Editing a minibinder against an Enterobacterales cell wall assembly protein

A proline, followed by two glycines in a surface loop, was the landmark of this binding site on the cell wall assembly/cell proliferation coordinating protein from Enterobacterales. Acidic side chains lay on the strands nearby. The binder was a helical miniprotein of 87 residues.

Target sequence: MAIKLSIGIDHLDVKSVEYKYGIILPSGYIDFLKKYNGIYIGTGSYCTIPFSKVDDGEIDFQEMYGINAINPSFDLLRANEIRNEVVVLDNPFIIGADPGGNPFLINCEKSDSAVYYWDRTHIHFDNNFDYQETGEEGNVYKLSDSFSEFYGSIIVNVGGDKKIIKEHL

Starting binder: DELIREFRAVLRIFKEEGDEEARRIVKHLLRIYKAFRAFSDEERVERWDEHLEELRDSDVIRRHSPDAQRLLRRLIDRLLAEIRRRQ

Predicted complex (target, then binder):
């Protein structure tokens, strides 16, 4: 199997999402949606990103969600049904997940361009999180300073079968 | 946890042999197991089951030595059994 990239979308579809959630998305993420609109690290491939803040020293990347996905499990809007569980961020928006379903997200505030990792399943036992949970929703880590940096780290850390397939997810 | 101890023992074997790809596969499996223990979303469990079956017979596994293939497939089978038992 291989890495799947979905089908890019029109700028108007991105504006519809921004309107629906009352947010302004970072330009790098908009560019990703317009060009690819989804990623799946398929069977036989993996993506392990070095990350010294967590007790394992690394995290996994599995998927980026897309607008109008054919399979509901890859759908951006469906993934965001739980966005408000991240009470420690002011305006969270989910963009992807690791193999366990732990989300990657952005905080859609005008001065915050970072990408965060949400340990929703509590698989990390360190004290290096940037935002401590207030209930049992999971600690949040700042992963990168921008979406472009995050996306770049995915590309350089893909292993196994690196063949790319374009397939509407 | 007996399965976690087995994952760690296999990780040590591959570390001593210098097989970085095999180590990454074992770490991948271990992270899935940890997430499964944390919660069970029926849709996510179904995706793991399908993924693990495909991985078991994939070229990623086949390119390793017979001994490494045996170890990797044993871990996959143990993880599949655990996921299916708790459904």
């Amino acid at each position: 199997m291989a890495i799947k990239l979905s089908i890019g979308i029109d700028h108007l579809d991105v504006k519809s999402v921004e309107y629906k959630y009352g947010i302004i998305l970072p330009s790098g993420y908009i560019d990703f949606l317009k060009k690819y609109n989804g990623i799946y690290i398929g069977t036989g491939s993996y993506c392990t990103i070095p990350f010294s803040k967590v007790d394992d020293g690394e995290i996994d990347f599995q998927e980026m969600y897309g607008i109008n996905a054919i399979n509901p499990s890859f759908d951006l809007l469906r993934a965001n049904e739980i966005r408000n569980e991240v009470v420690v961020l002011d305006n969270p928006f989910i963009i992807g997940a690791d193999p366990g379903g732990n989300p990657f997200l952005i905080n859609c505030e005008k001065s915050d361009s970072a990408v965060y990792y949400w340990d929703r399943t509590h698989i990390h036992f360190d004290n290096n999180f940037d935002y401590q949970e207030t209930g049992e929703e999971g600690n949040v880590y700042k992963l990168s300073d921008s979406f472009s940096e995050f996306y770049g780290s995915i590309i350089v850390n893909v292993g196994g079968d690196k063949k790319i397939i374009k397939e509407h997810l | 946890d007996e399965l976690i101890r087995e994952f760690r023992a296999v990780l040590r074997i591959f570390k001593e042999e210098g097989d970085e790809e095999a180590r990454r596969i074992v770490k991948h499996l271990l992270r899935i197991y940890k997430a499964f223990r944390a919660f069970s979303d029926e849709e996510r469990v179904e995706r793991w089951d399908e993924h693990l079956e495909e991985l078991r017979d994939s070229d990623v596994i086949r390119r390793h030595s017979p001994d490494a293939q045996r170890l990797l497939r044993r871990l996959i089978d143990r993880l599949l059994a655990e996921i299916r038992r708790r459904q």

At the start, binder H28 on helix 2 rested against that proline, target P99, and binder W48 on helix 3 hydrogen-bonded to its backbone. A script chose the edits, making each variant from the best design so far, here called the working design. All structures and outcomes were computed, and none was confirmed by experiment.

1. The predicted effect of E21D on binding, judged against the starting design, was a reduction. Binder E21, on helix 2, had no lasting contact with the target, and the variant could not be placed reliably. Aspartate keeps the charge but suits a helix less well than glutamate, which may have mattered. The contacts offered no explanation.

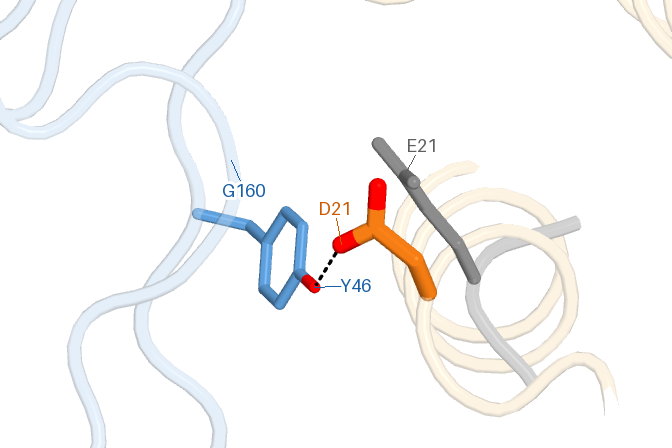
Binder edit E21D with target Y46 and G160, showing the old side chain in gray, the new one in orange and target residues in blue. Dashes in these pictures mark polar contacts in a single prediction; only those that persist from model to model count as bonds in the text.

2. With F39L, predicted binding suffered greatly. Binder F39, in the loop between helices 2 and 3, had leaned on target T121, whereas the leucine variant found no dependable binding position. Leucine is also hydrophobic, so the loss suggested that the size or flat face of the ring mattered.

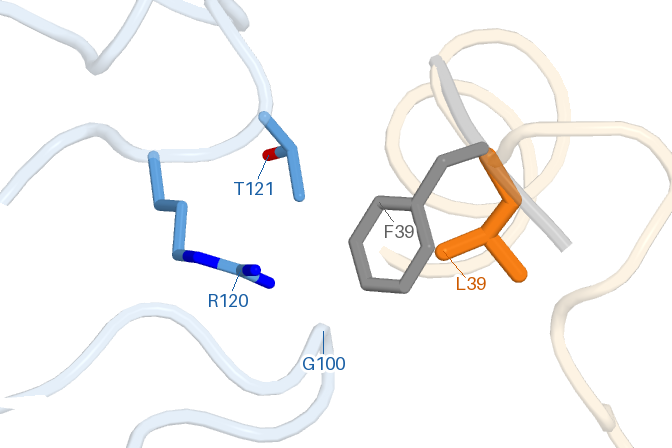
F39L laid onto the earlier pose, with target G100, R120 and T121.

3. Carrying R47N, the modelled complex appeared far less stable than that of the working design. From helix 3, binder R47 had formed a salt bridge with target E63 and lain against S73 and F74. The variant's placement was uncertain, but a short, neutral asparagine could not supply that charge and probably lacked the reach.

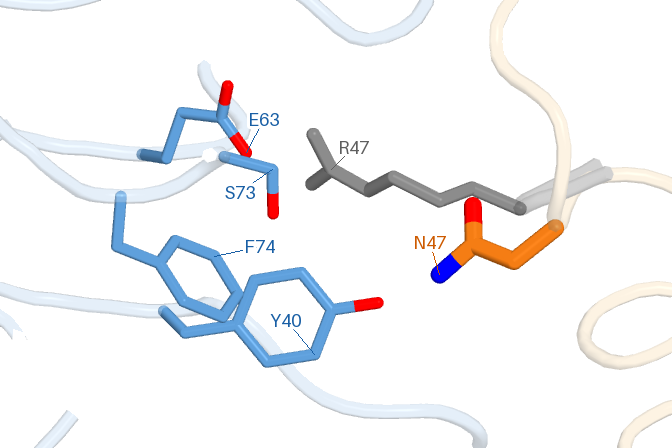
R47N laid onto the earlier pose, with target Y40, E63, S73 and F74.

4. The computed effect of E43D+R56Y on binding was an improvement, and both edits entered the working design. On helix 3, binder D43 kept the salt bridge that E43 had made with target R78, while position 56 made no consistent contact as either arginine or tyrosine. A shorter acid may give up less freedom on pairing, but neither edit was tested alone, so neither could be credited.

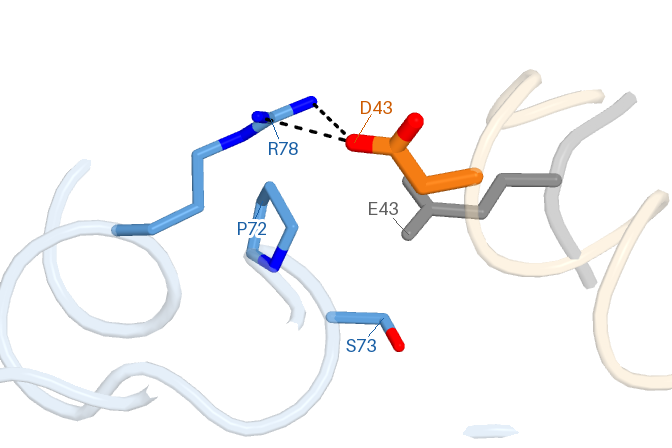
E43D with target P72, S73 and R78.

5. With E54S, predicted binding improved greatly, and the edit was kept. Binder E54, on helix 3, had touched target M1 and T43 and hydrogen-bonded to T43. Serine stayed against T43 and bonded to the backbone of target G44. Elsewhere, binder R24 gained hydrogen bonds to the backbone of target T48 and N157, while binder H28 left target P99, binder R47 stopped resting on target S73, and binder H51 lost its bond to target T43. The benefit may have come from this wider rearrangement as much as from serine itself.

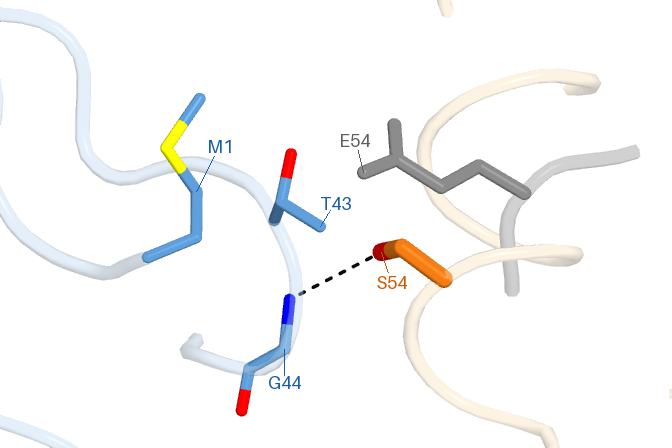
E54S with target M1, T43 and G44.

6. Carrying H51E, the modelled complex appeared much less stable. Binder H51, on helix 3, had only grazed target G42, S45 and Q62, whereas glutamate hydrogen-bonded to target Y40 and Q62. Binder R24 lost its hold on target T48, although other contacts formed, including a salt bridge from binder K27 to target E58. New bonds did not guarantee a better design: bringing a negative charge into a largely acidic site may have cost more than they repaid.

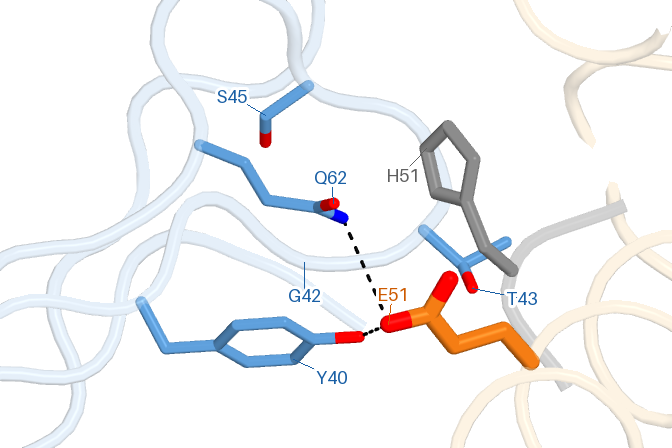
H51E with target Y40, G42, T43, S45 and Q62.

7. The predicted effect of R44V+V60L on binding was a large reduction. Binder R44, on helix 3, had paired with target E63 and bonded to the backbone of P99, and binder V60, on helix 4, had touched target Y46. No trustworthy arrangement emerged for the variant. Valine can make neither of the arginine's polar interactions, though crowding by the larger leucine could also have contributed.

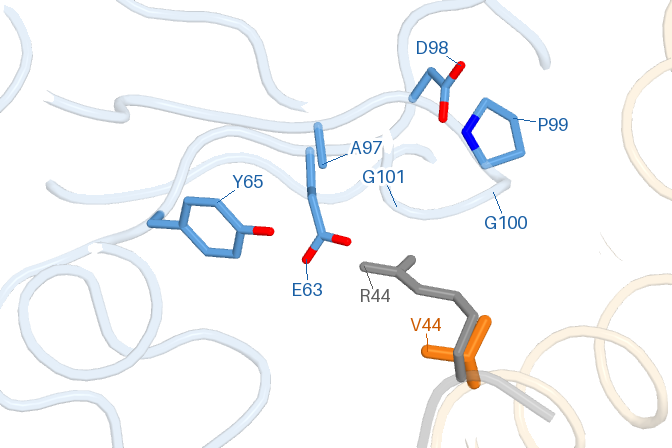
R44V with target E63, Y65 and the stretch from A97 to G101.

8. With R44Y+R47E, computed binding suffered severely. Both binder arginines had formed salt bridges with target E63, and R47 had also engaged the S73 backbone and F74. The variant had no well-defined position on the target. Replacing both positive charges and setting an acid near E63 plausibly turned attraction into repulsion, but the share of each edit was unknown.

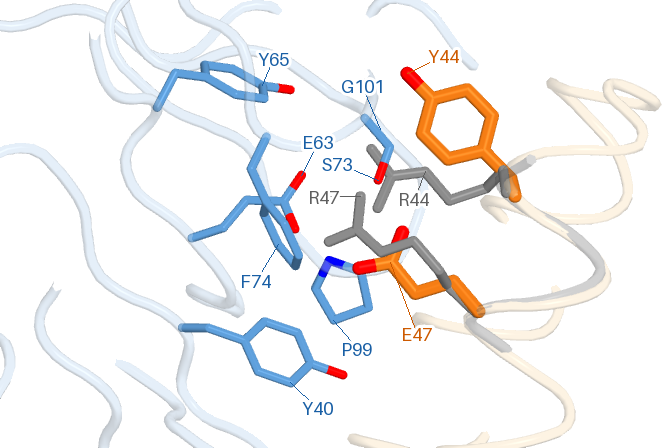
R44Y+R47E laid onto the earlier pose, with target residues including E63, S73, F74 and P99.

9. Carrying H51T, the complex was predicted to be far less stable than that of the working design. The light contacts of binder H51 with target G42, S45 and Q62 gave way to an uncertain placement, and hardly explained so large a loss. Since neutral threonine fared badly as well as glutamate, charge could not be the whole story, and histidine's shape may have suited the space.

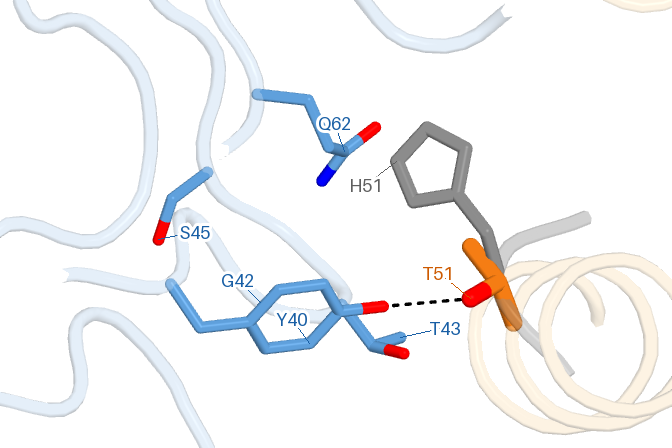
H51T with target Y40, G42, T43, S45 and Q62.

10. The effect of R47I on modelled binding was a steep reduction. Isoleucine offered a hydrophobic surface where binder R47 had met target F74, but its side chain could not bond to E63 or the S73 backbone, and the variant did not dock convincingly. Together with R47N, this suggested a need for a long, positively charged side chain.

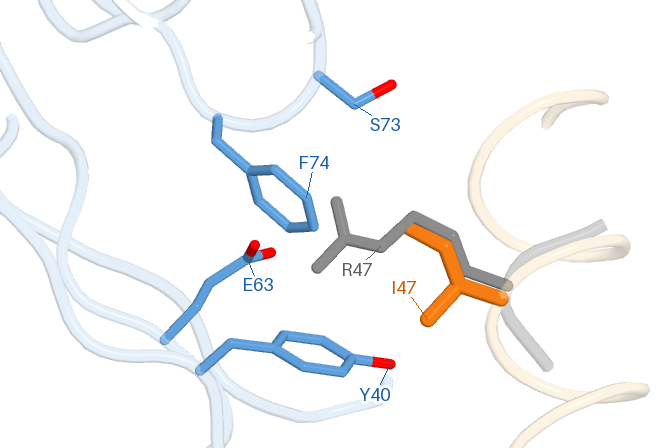
R47I with target Y40, E63, S73 and F74.

11. With L55T, predicted binding suffered heavily. Binder L55, on helix 3, had covered target G44 and S45, and the variant's contacts could not be assigned with confidence. Threonine is shorter, more polar and less at home in a helix, so it may have covered this loop poorly or unsettled the binder.

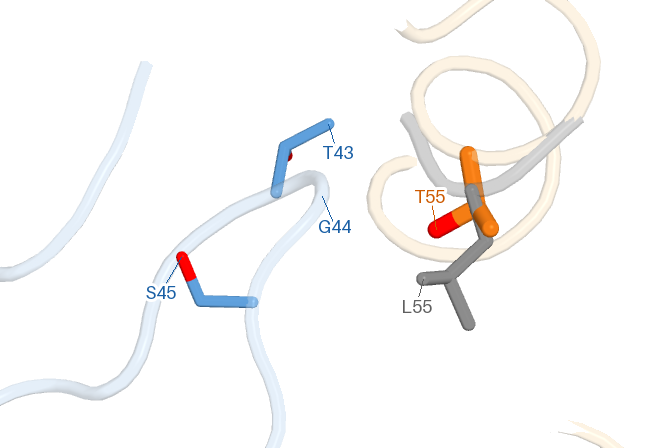
L55T with target T43, G44 and S45.

12. Carrying R24H+K34R, the modelled complex appeared far less stable. On helix 2, binder R24 had lain against target Y46 and hydrogen-bonded to T48 and N157, while binder K34 had rested on target I123. The variant yielded no reliable geometry. Losing length and charge at position 24 was the larger chemical change, but this pair alone could not locate the cause.

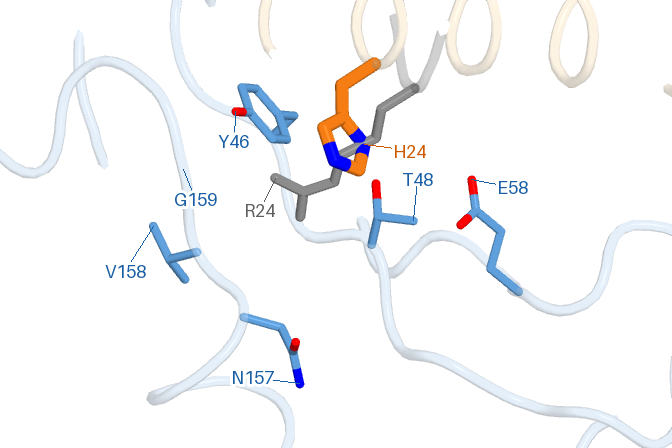
R24H with target Y46, T48, E58 and N157 to G159.

13. The predicted effect of I25L on binding was an improvement, and the edit joined the working design. This helix 2 position touched target Y46 both before and after. On helix 3, binder H51 and S54 gained hydrogen bonds to the backbone of target G42. Leucine branches farther from the backbone than isoleucine and favors helices, so it may have let both helices seat better.

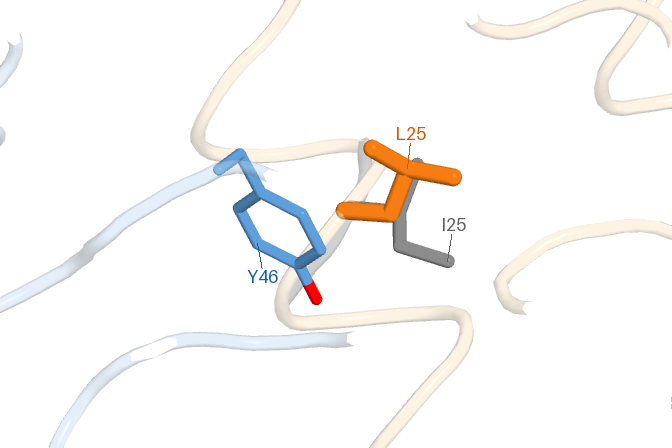
I25L with target Y46.

14. With R24H alone, computed binding suffered greatly. Binder H24 hydrogen-bonded to target E58 in place of the arginine's contacts with Y46, T48 and N157. Binder R47 and H51 also lost their bonds to the backbone of target S73 and G42, respectively. The edit was therefore harmful without K34R, perhaps because histidine could not span the same surface.

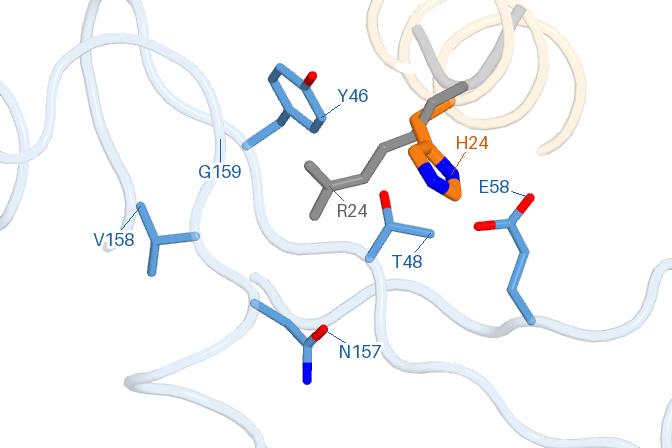
R24H with target Y46, T48, E58 and N157 to G159.

15. Carrying A35G, the modelled complex appeared more stable, and the edit was carried forward. Binder A35, on helix 2, had pressed against target T121, while glycine only brushed G100 and T121. The binder shifted: its K27 paired with target D56, its L30 met target I123 and its R31 met target P99, while its R24 let go of target T48. Glycine usually weakens a helix, but removing the methyl group may have made room for a better overall fit.

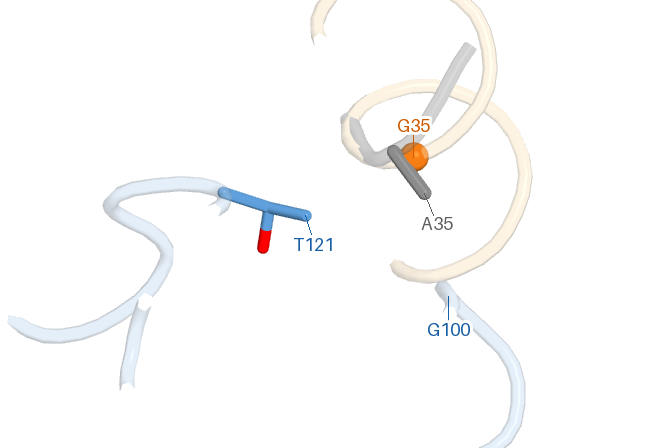
A35G, with the old binder laid onto the new pose beside target G100 and T121.

16. The predicted effect of S54E on binding was about neutral, so the working design kept serine. By then binder S54 only skimmed target T43, and glutamate restored a hydrogen bond to it. Binder L55 also reached T43, and binder R31 replaced L30 against target I123. Undoing a formerly large gain cost little or nothing, which suggested that the value of serine had depended on the earlier pose.

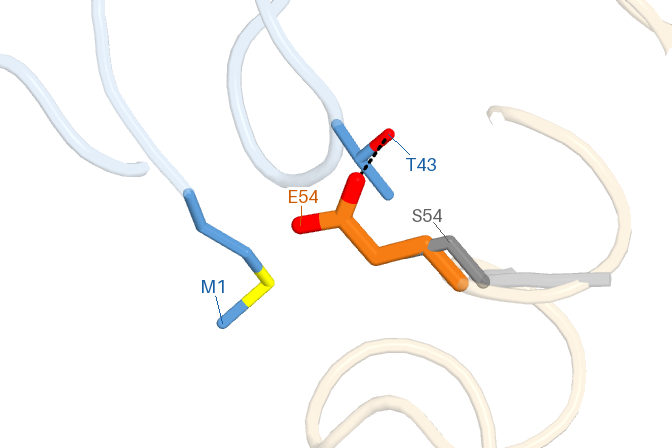
S54E with target M1 and T43.

The best design was variant 15, carrying I25L+A35G+E43D+E54S+R56Y. It was predicted to bind far better than the starting design, with a confidently modelled interface.

Final binder: DELIREFRAVLRIFKEEGDEEARRLVKHLLRIYKGFRAFSDEDRVERWDEHLESLYDSDVIRRHSPDAQRLLRRLIDRLLAEIRRRQ

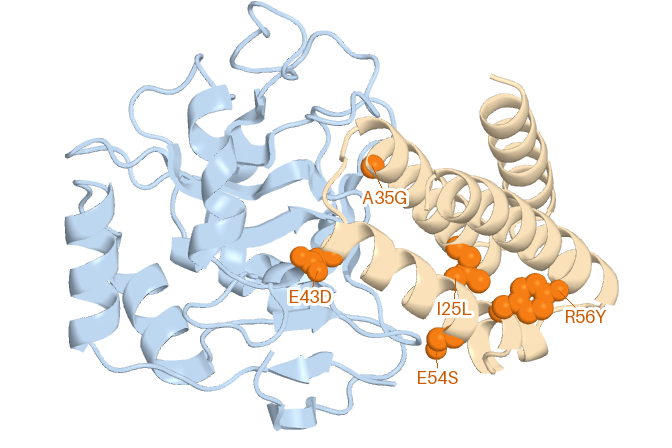
The whole final complex, with the target in pale blue, the binder in pale orange and side chains that differ from the start as orange spheres.

The predictions favored a binder that met the target's acidic strands with long, positive side chains: R44 and R47 at target E63, and R23, K27 and R31 along target D56, E58 and D60. Of these, only R47 was tested alone. The charges were reversed at target R78, which paired with binder D41 and D43. Binder H28 and W48, never edited, held the proline loop.

Around these contacts, the predictions favored arginine at binder position 24 against target Y46, an aromatic ring at 39 against target T121, histidine at 51, leucine at 25 and 55, and glycine at 35. Position 54 accepted serine or glutamate in the final pose. The changes to avoid were shortening or neutralizing R24 or R47, trimming F39 or L55, replacing H51 with glutamate or threonine, and putting aspartate at 21.